A phenylalanine on a β-strand is the only aromatic residue in the target patch considered here, where lysines, leucines and small polar residues spread across helices, strands and loops. The target is the alpha subunit of transcription initiation factor IIF from Rhabditida, possibly a single domain of it, and the binder is a nanobody. All structures and binding effects described here were predicted by computation, and none was measured.

Target sequence: MTPSASPAQPAINQDGLNEETVRRYLRRKPHTTKELLSKIKSKCGDMEKSEIVQKLAAILKRIEPHQFKQKHGKKEVLFFSLNNNLA

Starting nanobody: QVQLVESGGGLVQAGGSLRLSCAASGNLSIALGAGWYRQTPGSQRELVATIFGFLGSSAGNTNYVDSVKGRFTISGDNAKNTVYLQMSSLKPEDTAVYYCNLLKLGLADGDEYDYWGQGTQVTVSS

Structure prediction before any mutation:
């Protein structure tokens, strides 16, 4: 009888939102608010939208990424980045 | 439940300067920046300047409408939850009620809060 292996981090799938995940996204490329929320919602299971927004805002305040607006079609859109090419 | 109180307006001669202040309080948990806006009677409120990263720790990115570039400067004091608009080389066409708002992490585009303060009147005489 082999015992079941305990996954090292099953809580990520239940919570779906943590600082390191957001840092990883922002290091790869700039993200809009909409892109971040979309990626996070796919991982958060049943978490309410308002709770996701509040937790993401708290994470972004701790990370302190670069913030900038850039034209995207006819309007300016907010981006977040930890990519040094934009510093 | 965000409260915004603008101050610092007044009557000033063309070419003069004013510094507007905006004190923010309440639940700022999703506020990631701020903006100044202005409105004349019969017109829609228009954006004047924005600052992002204001409620973080570093100097943020600023943006201005063309008509005020080089004359107006937006800044913030995170310790006081206060946003400023330094206005220089004022012109009669800058006459308006000035409002501030915070820029929140929103469900769509990160827009202003639904609530606005009373504003502060700026009047520039020729």
């Amino acid at each position: 009888m082999t015992p079941s292996a305990s996954p090292a981090q099953p809580a990520i799938n239940q919570d779906g939102l943590n600082e390191e995940t957001v840092r990883r996204y922002l290091r790869r490329k700039p993200h809009t608010t909409k892109e971040l929320l979309s990626k996070i919602k796919s991982k958060c299971g049943d978490m309410e939208k308002s709770e996701i927004v509040q937790k993401l805002a708290a994470i972004l305040k701790r990370i302190e990424p670069h913030q900038f607006k850039q034209k995207h079609g006819k309007k300016e859109v907010l981006f977040f980045s930890l990519n040094n090419n934009l510093a | 439940q965000v409260q915004l109180v603008e101050s610092g307006g007044g009557l000033v001669q063309a070419g003069g300067s004013l510094r507007l202040s905006c004190a923010a309080s309440g639940n700022l948990s999703i506020a990631l920046g701020a903006g100044w806006y202005r409105q004349t009677p019969g017109s829609q409120r228009e954006l004047v300047a924005t600052i992002f990263g204001f409620l973080g720790s570093s100097a943020g990115n600023t943006n201005y409408v063309d008509s005020v570039k080089g004359r107006f400067t937006i800044s913030g004091d995170n310790a006081k939850n206060t946003v400023y608009l330094q206005m220089s080389s004022l012109k009669p066409e800058d006459t308006a009620v000035y409002y501030c708002n915070l820029l929140k992490l929103g469900l769509a585009d990160g827009d202003e809060y639904d609530y606005w303060g009373q504003g502060t009147q700026v009047t520039v005489s020729s």

Residues are numbered sequentially along each chain, without an antibody numbering scheme. Mutations were always in the nanobody, and each design was compared with its parent, the best sequence up to that point. The starting nanobody could not be placed reliably on the target.

## Design 1: Gly53Ser, Leu105Ser and Leu107Tyr

Gly53Ser in CDR2 was combined with Leu105Ser and Leu107Tyr in CDR3, at positions with no established contacts. The predicted effect was negative, and the parent was retained. The binding geometry remained uncertain, so no contact explained the loss, and the three mutations could not be judged separately.

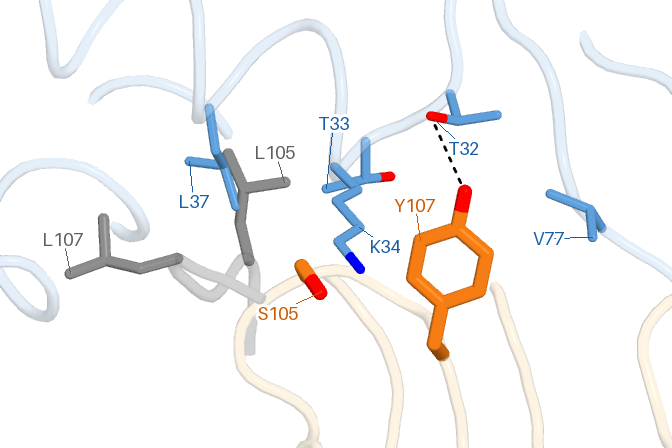
Leu105Ser and Leu107Tyr near target Thr33, Lys34 and Leu37, with the parent overlaid on the new pose; in all close-ups, old side chains are gray, new ones orange and target residues blue. Throughout, dashed lines are the polar contacts of just the one model drawn; a bond that most other predictions lack is treated as absent in the text.

## Design 2: Leu107Glu and Ala108Arg

Leu107Glu and Ala108Arg put opposite charges in place of two nonpolar CDR3 residues, neither with a known partner. Predicted binding was essentially unchanged, and the pair was not kept. The nanobody still had no dependable position on the target.

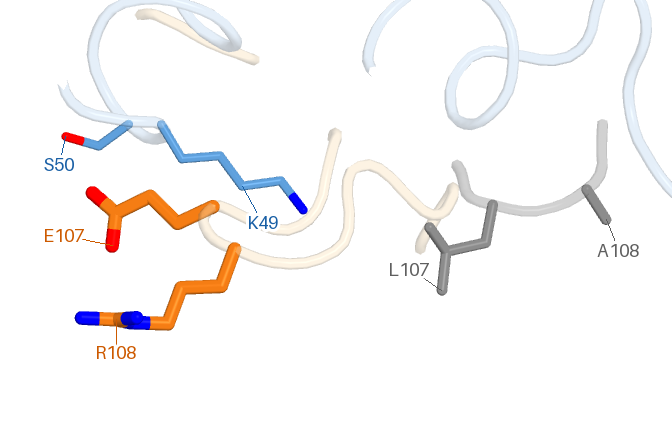
Leu107Glu and Ala108Arg near target Lys49 and Ser50, with the parent overlaid on the new pose.

## Design 3: Asp109Thr

Asp109Thr exchanged a CDR3 carboxylate, whose contacts were unknown, for a neutral, β-branched side chain. This was predicted to impair binding and was set aside. With the complex still poorly defined, the cause could not be traced.

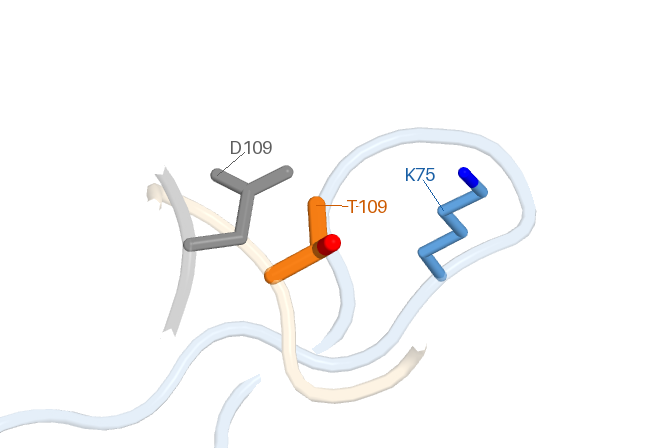
Asp109Thr, shown with target Lys75.

## Design 4: Ser57Asn

In CDR2, Ser57Asn replaced a hydroxyl that had no assigned partner with a larger amide. The predicted effect was neutral, so the parent stayed. No trustworthy binding mode emerged to show whether either polar group reached the target.

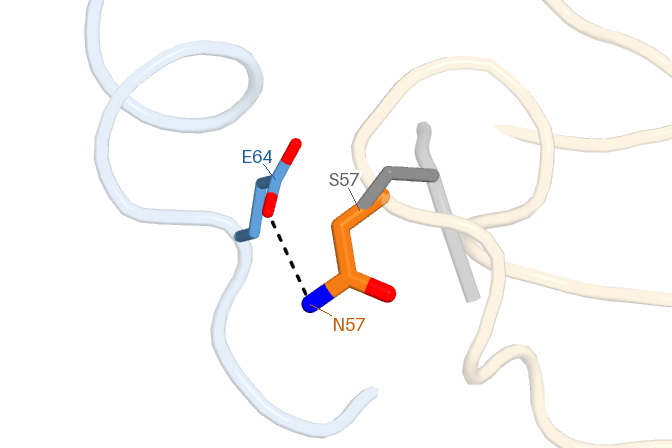
Ser57Asn, shown with target Glu64.

## Design 5: Leu28Asp and Ala31Tyr

Leu28Asp and Ala31Tyr added a charge and an aromatic ring to CDR1, where the parent's contacts were likewise undefined. Together they were predicted to impair binding, and both were dropped. The model remained too uncertain to suggest why.

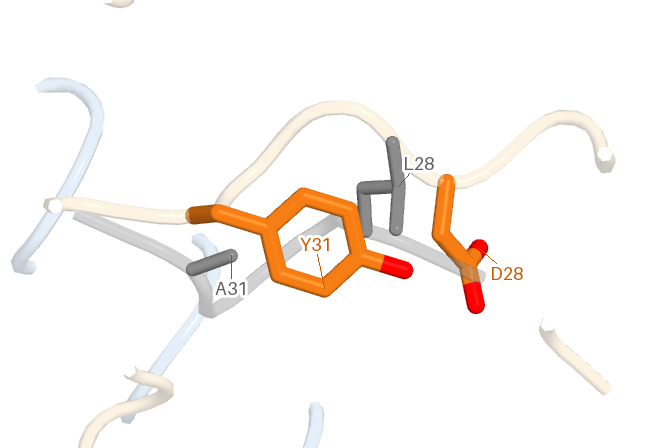
Leu28Asp and Ala31Tyr, with the parent overlaid on the new pose and no target residue close enough to be drawn.

## Design 6: Gly53Asp

Gly53Asp placed an acidic side chain at a CDR2 position with no identified contact. The predicted effect was negative, and glycine was kept. The pose was again unresolved. Both designs that replaced Gly53 fared worse, which might reflect a need for backbone flexibility, although design 1 also carried other mutations.

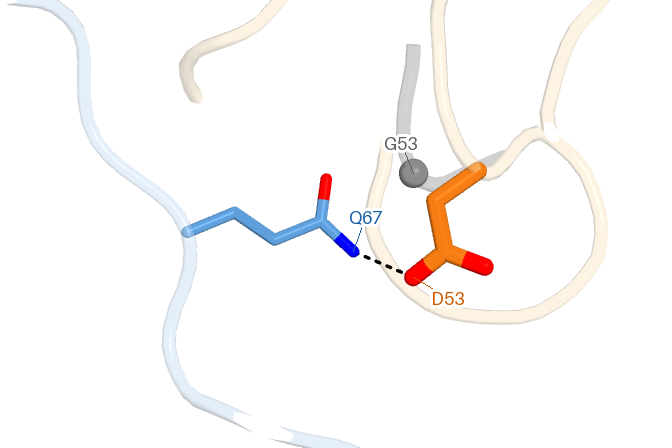
Gly53Asp near target Gln67, with the parent overlaid on the new pose.

## Design 7: Gly33Leu, Ala108Arg and Asp109Thr

Gly33Leu in CDR1 was joined by Ala108Arg and Asp109Thr in CDR3. None of the original residues had a defined partner. The combination was predicted to improve binding, and it became the parent.

A credible complex now appeared. Nanobody Leu33 rested against the target's strand residues Gln67 and Leu78, while Arg108 grazed target Lys49, and Thr109 lightly met Leu37 and Lys49. Leucine plausibly supplied a nonpolar anchor that glycine could not. The CDR3 mutations had not helped in earlier designs, but Gly33Leu was never tested alone, so the gain belonged to the set.

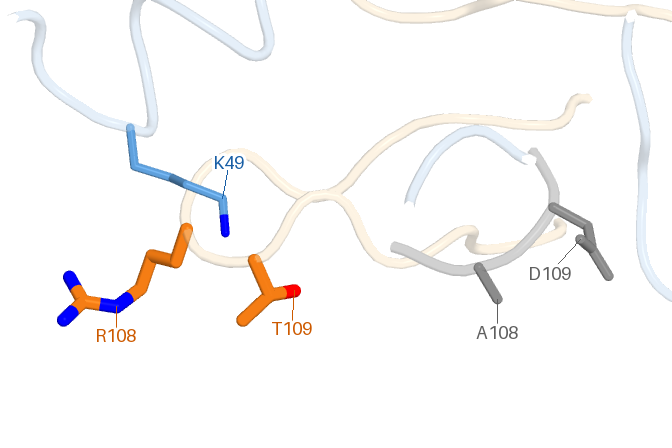
Asp109Thr and Ala108Arg near target Lys49, with the parent overlaid on the new pose.

## Design 8: Ala31Val and Leu107Glu

Ala31Val altered a CDR1 residue whose backbone hydrogen-bonded to target Lys61, and Leu107Glu replaced a CDR3 leucine that lay against target Ser50 and Gln54. The predicted effect was positive, and both were carried forward.

Val31 only brushed Lys61, and Glu107 made slight contact with target Ser50 and Val53. Nanobody Thr109 gained a backbone hydrogen bond to target Lys49, whereas nanobody Ile30 lost its packing on target Ala57 and Asp111 lost its salt bridge to target Lys34. Glutamate may have suited this polar, lysine-rich surroundings better than leucine did, but neither mutation was isolated.

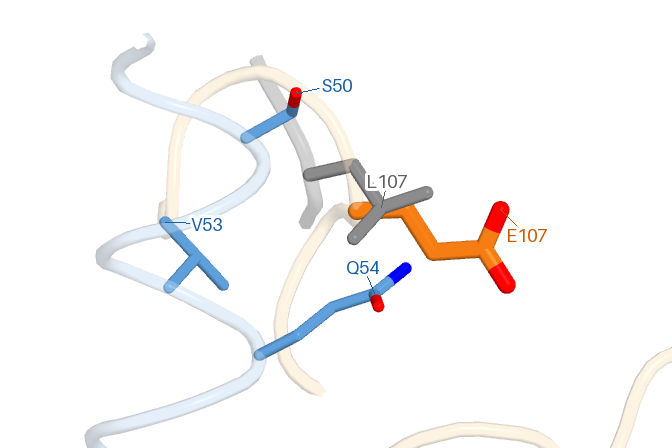
Leu107Glu beside target Ser50, Val53 and Gln54.

## Design 9: Thr109Ser

Thr109Ser removed a methyl group from the CDR3 residue whose backbone bonded to target Lys49. This was predicted to impair binding severely, and threonine stayed. The nanobody lost its defined position. Serine has the same backbone groups, so threonine's branching may have held the loop in shape. Any such benefit depended on context, since threonine had fared worse than aspartate in the starting sequence.

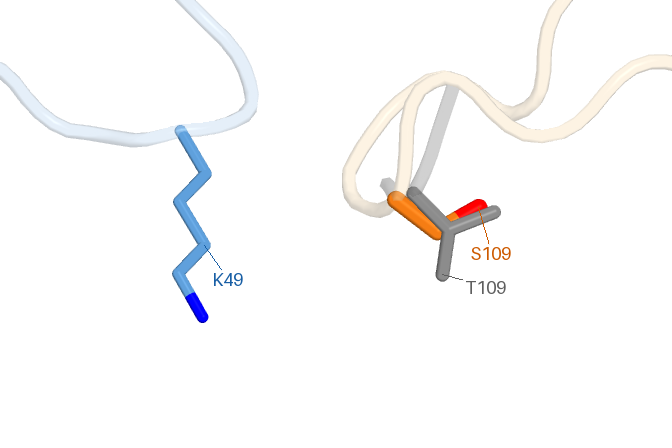
Thr109Ser, shown with target Lys49.

## Design 10: Lys104Gln

Lys104Gln neutralized a CDR3 residue that made no persistent contact with the target. It was predicted to improve binding and passed into the parent. Gln104 found no steady partner either, and the complex lost both a hydrogen bond from nanobody Tyr37 to target Lys69 and the packing of nanobody Leu105 on target Thr33. The contacts therefore did not explain the gain. Weaker repulsion from the target's lysines was one possibility.

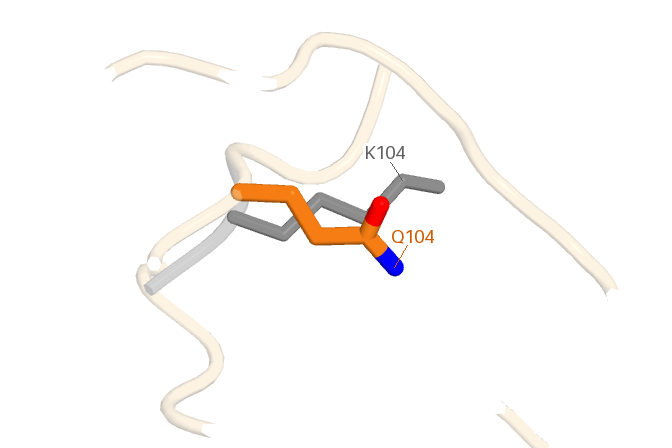
Lys104Gln, with no target residue close enough to be drawn.

## Design 11: Thr50Asn

Thr50Asn changed the CDR2 residue that hydrogen-bonded to target Gln67. The predicted effect was strongly negative, and the mutation was discarded. The complex was no longer well defined. Asparagine can also form hydrogen bonds, but its longer, planar side chain probably could not match the placement of the threonine hydroxyl.

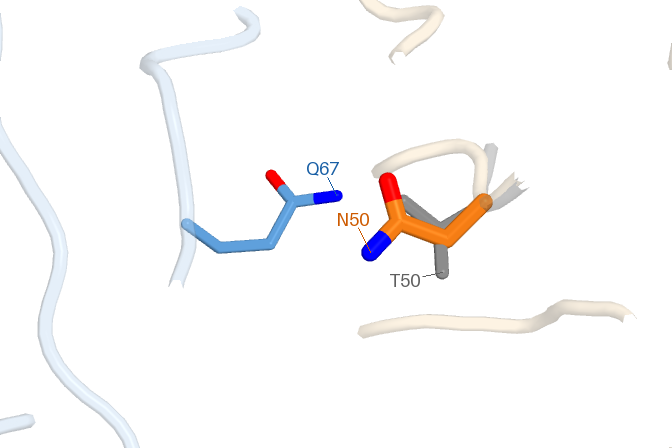
Thr50Asn near target Gln67, with the variant overlaid on the parent's pose.

## Design 12: Ile30Thr

Ile30Thr made CDR1 more polar at the point where isoleucine leaned on Gln54 of a target helix. A large negative effect was predicted, so isoleucine remained. The variant had no reliable placement. Because threonine preserves β-branching, the loss pointed to a need for isoleucine's greater nonpolar surface.

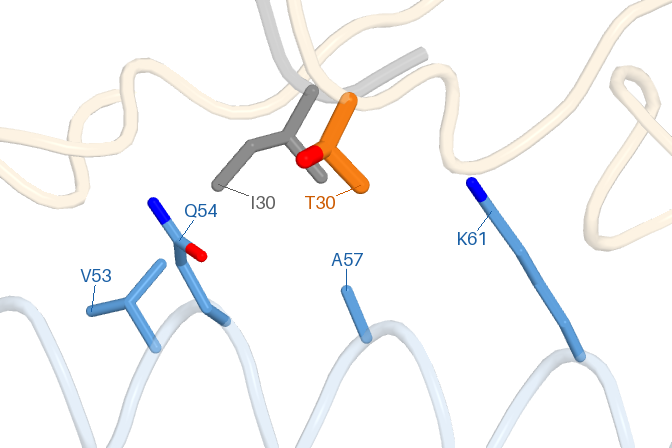
Ile30Thr near target Val53, Gln54, Ala57 and Lys61, with the variant overlaid on the parent's pose.

## Design 13: Gly110Ile

Gly110Ile added a bulky side chain where CDR3 skimmed target Thr33, Leu37 and Val53. It was predicted to impair binding greatly and was not adopted. The binding mode became uncertain. Despite the largely nonpolar neighbors, there may have been no room for isoleucine, or the loop may have needed a conformation that favors glycine.

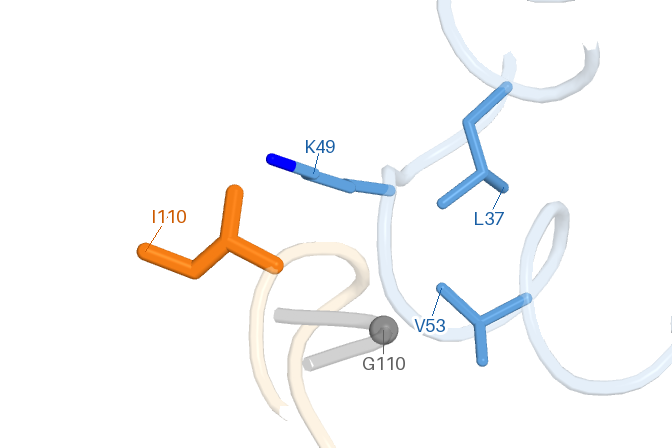
Gly110Ile near target Leu37, Lys49 and Val53, with the variant overlaid on the parent's pose.

## Design 14: Leu103Phe

Leu103Phe enlarged a CDR3 residue that packed against target Leu78. The predicted effect was positive, and this design became the parent.

Phe103 kept the same partner, and the surrounding interface shifted. Nanobody Asn101 gained a hydrogen bond to target Lys69, Leu105 returned to target Thr33, and Glu112 bonded to the backbone of that threonine. Nanobody Phe52 lost contact with target Leu60. The broad ring probably covered Leu78 more fully and seated CDR3 closer to these partners.

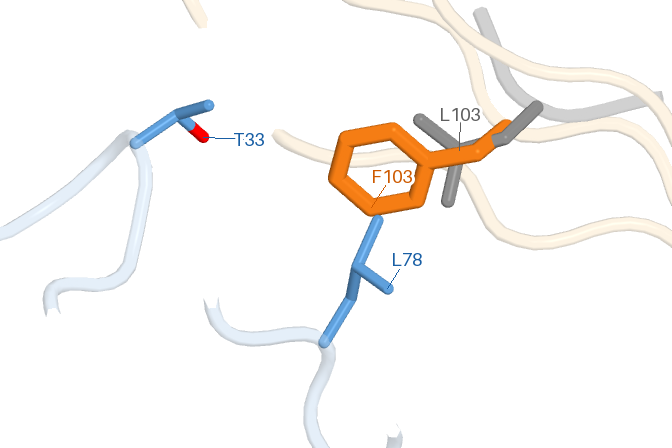
Leu103Phe beside target Thr33 and Leu78.

## Design 15: Gly110Thr

Gly110Thr introduced a small polar side chain at the CDR3 glycine, which in this parent lightly touched target Leu37 and Val53. The predicted effect was sharply negative, and glycine was retained. Thr110 made only glancing contact with target Lys34 and Leu37, and neighboring Thr109 lost its backbone bond to target Lys49. Threonine and isoleucine differ in polarity but are both β-branched, so crowding or backbone strain could account for both results.

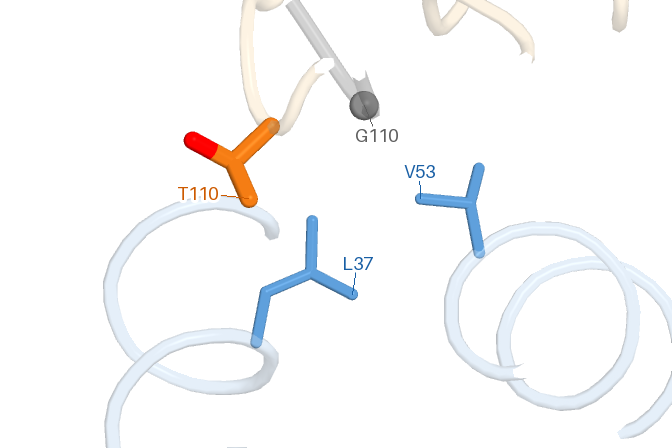
Gly110Thr beside target Leu37 and Val53.

## Design 16: Leu33Gly, Phe103Leu and Arg108Ala

Leu33Gly, Phe103Leu and Arg108Ala restored three starting residues. In the parent, Leu33 packed against target Gln67 and Leu78, Phe103 also covered Leu78, and Arg108 brushed target Lys49 and Ser50. The reversions were predicted to impair binding severely and were rejected. The nanobody could no longer be positioned with confidence. Reduced coverage of Leu78 was a likely contributor, though the individual effects were not separated.

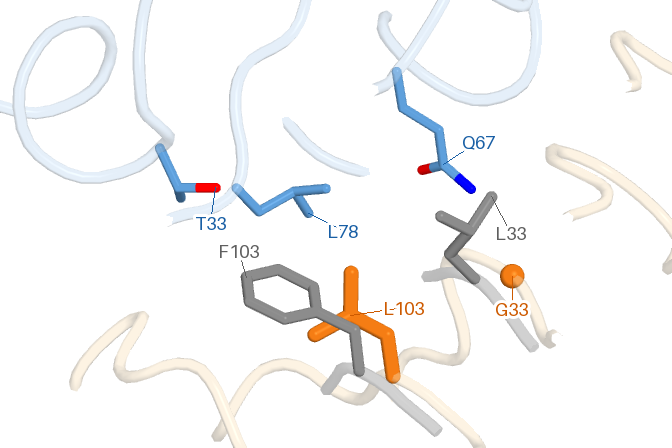
Leu33Gly and Phe103Leu, shown with target Thr33, Gln67 and Leu78.

## What the predictions favored

Design 14 was the best overall, with a confidently modelled interface and far better predicted binding than the starting nanobody. It carried Ala31Val, Gly33Leu, Leu103Phe, Lys104Gln, Leu107Glu, Ala108Arg and Asp109Thr.

Final nanobody: QVQLVESGGGLVQAGGSLRLSCAASGNLSIVLLAGWYRQTPGSQRELVATIFGFLGSSAGNTNYVDSVKGRFTISGDNAKNTVYLQMSSLKPEDTAVYYCNLFQLGERTGDEYDYWGQGTQVTVSS

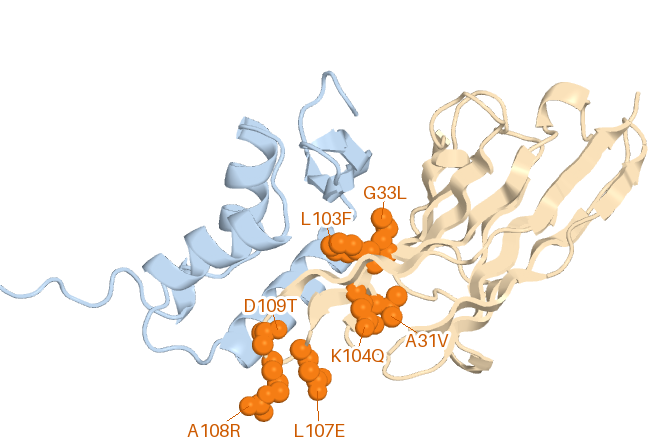
The final complex, with the target in pale blue, the nanobody in pale orange and the side chains that differ from the start as orange spheres.

The predictions favored substantial nonpolar side chains over the target's strands and adjoining helix. Nanobody Leu33 and Phe103 shared target Leu78, and Ile30 lay against target Gln54. The target's lone aromatic in the site, Phe80, was covered by nanobody Leu32 and Phe52, while nanobody Leu105 met target Thr33 and Val53. Leu32 and Phe52 were never varied, so their importance rested on the model alone.

Polar contacts surrounded this core. Nanobody Thr50 bonded to target Gln67, and the backbones of Val31 and Thr109 bonded to target Lys61 and Lys49, respectively. Nanobody Asn101 and Asp114 engaged target Lys69, and Glu112 bonded to target Thr33 and the Lys34 backbone.

Against this target, the predictions favored keeping nonpolar bulk at nanobody positions 30, 33 and 103, threonine at 50 and 109, neutral glutamine over lysine at 104, and glycine at 110. They argued against branched side chains at 110, against thinning the cover over target Leu78, and against treating similar polar residues as interchangeable.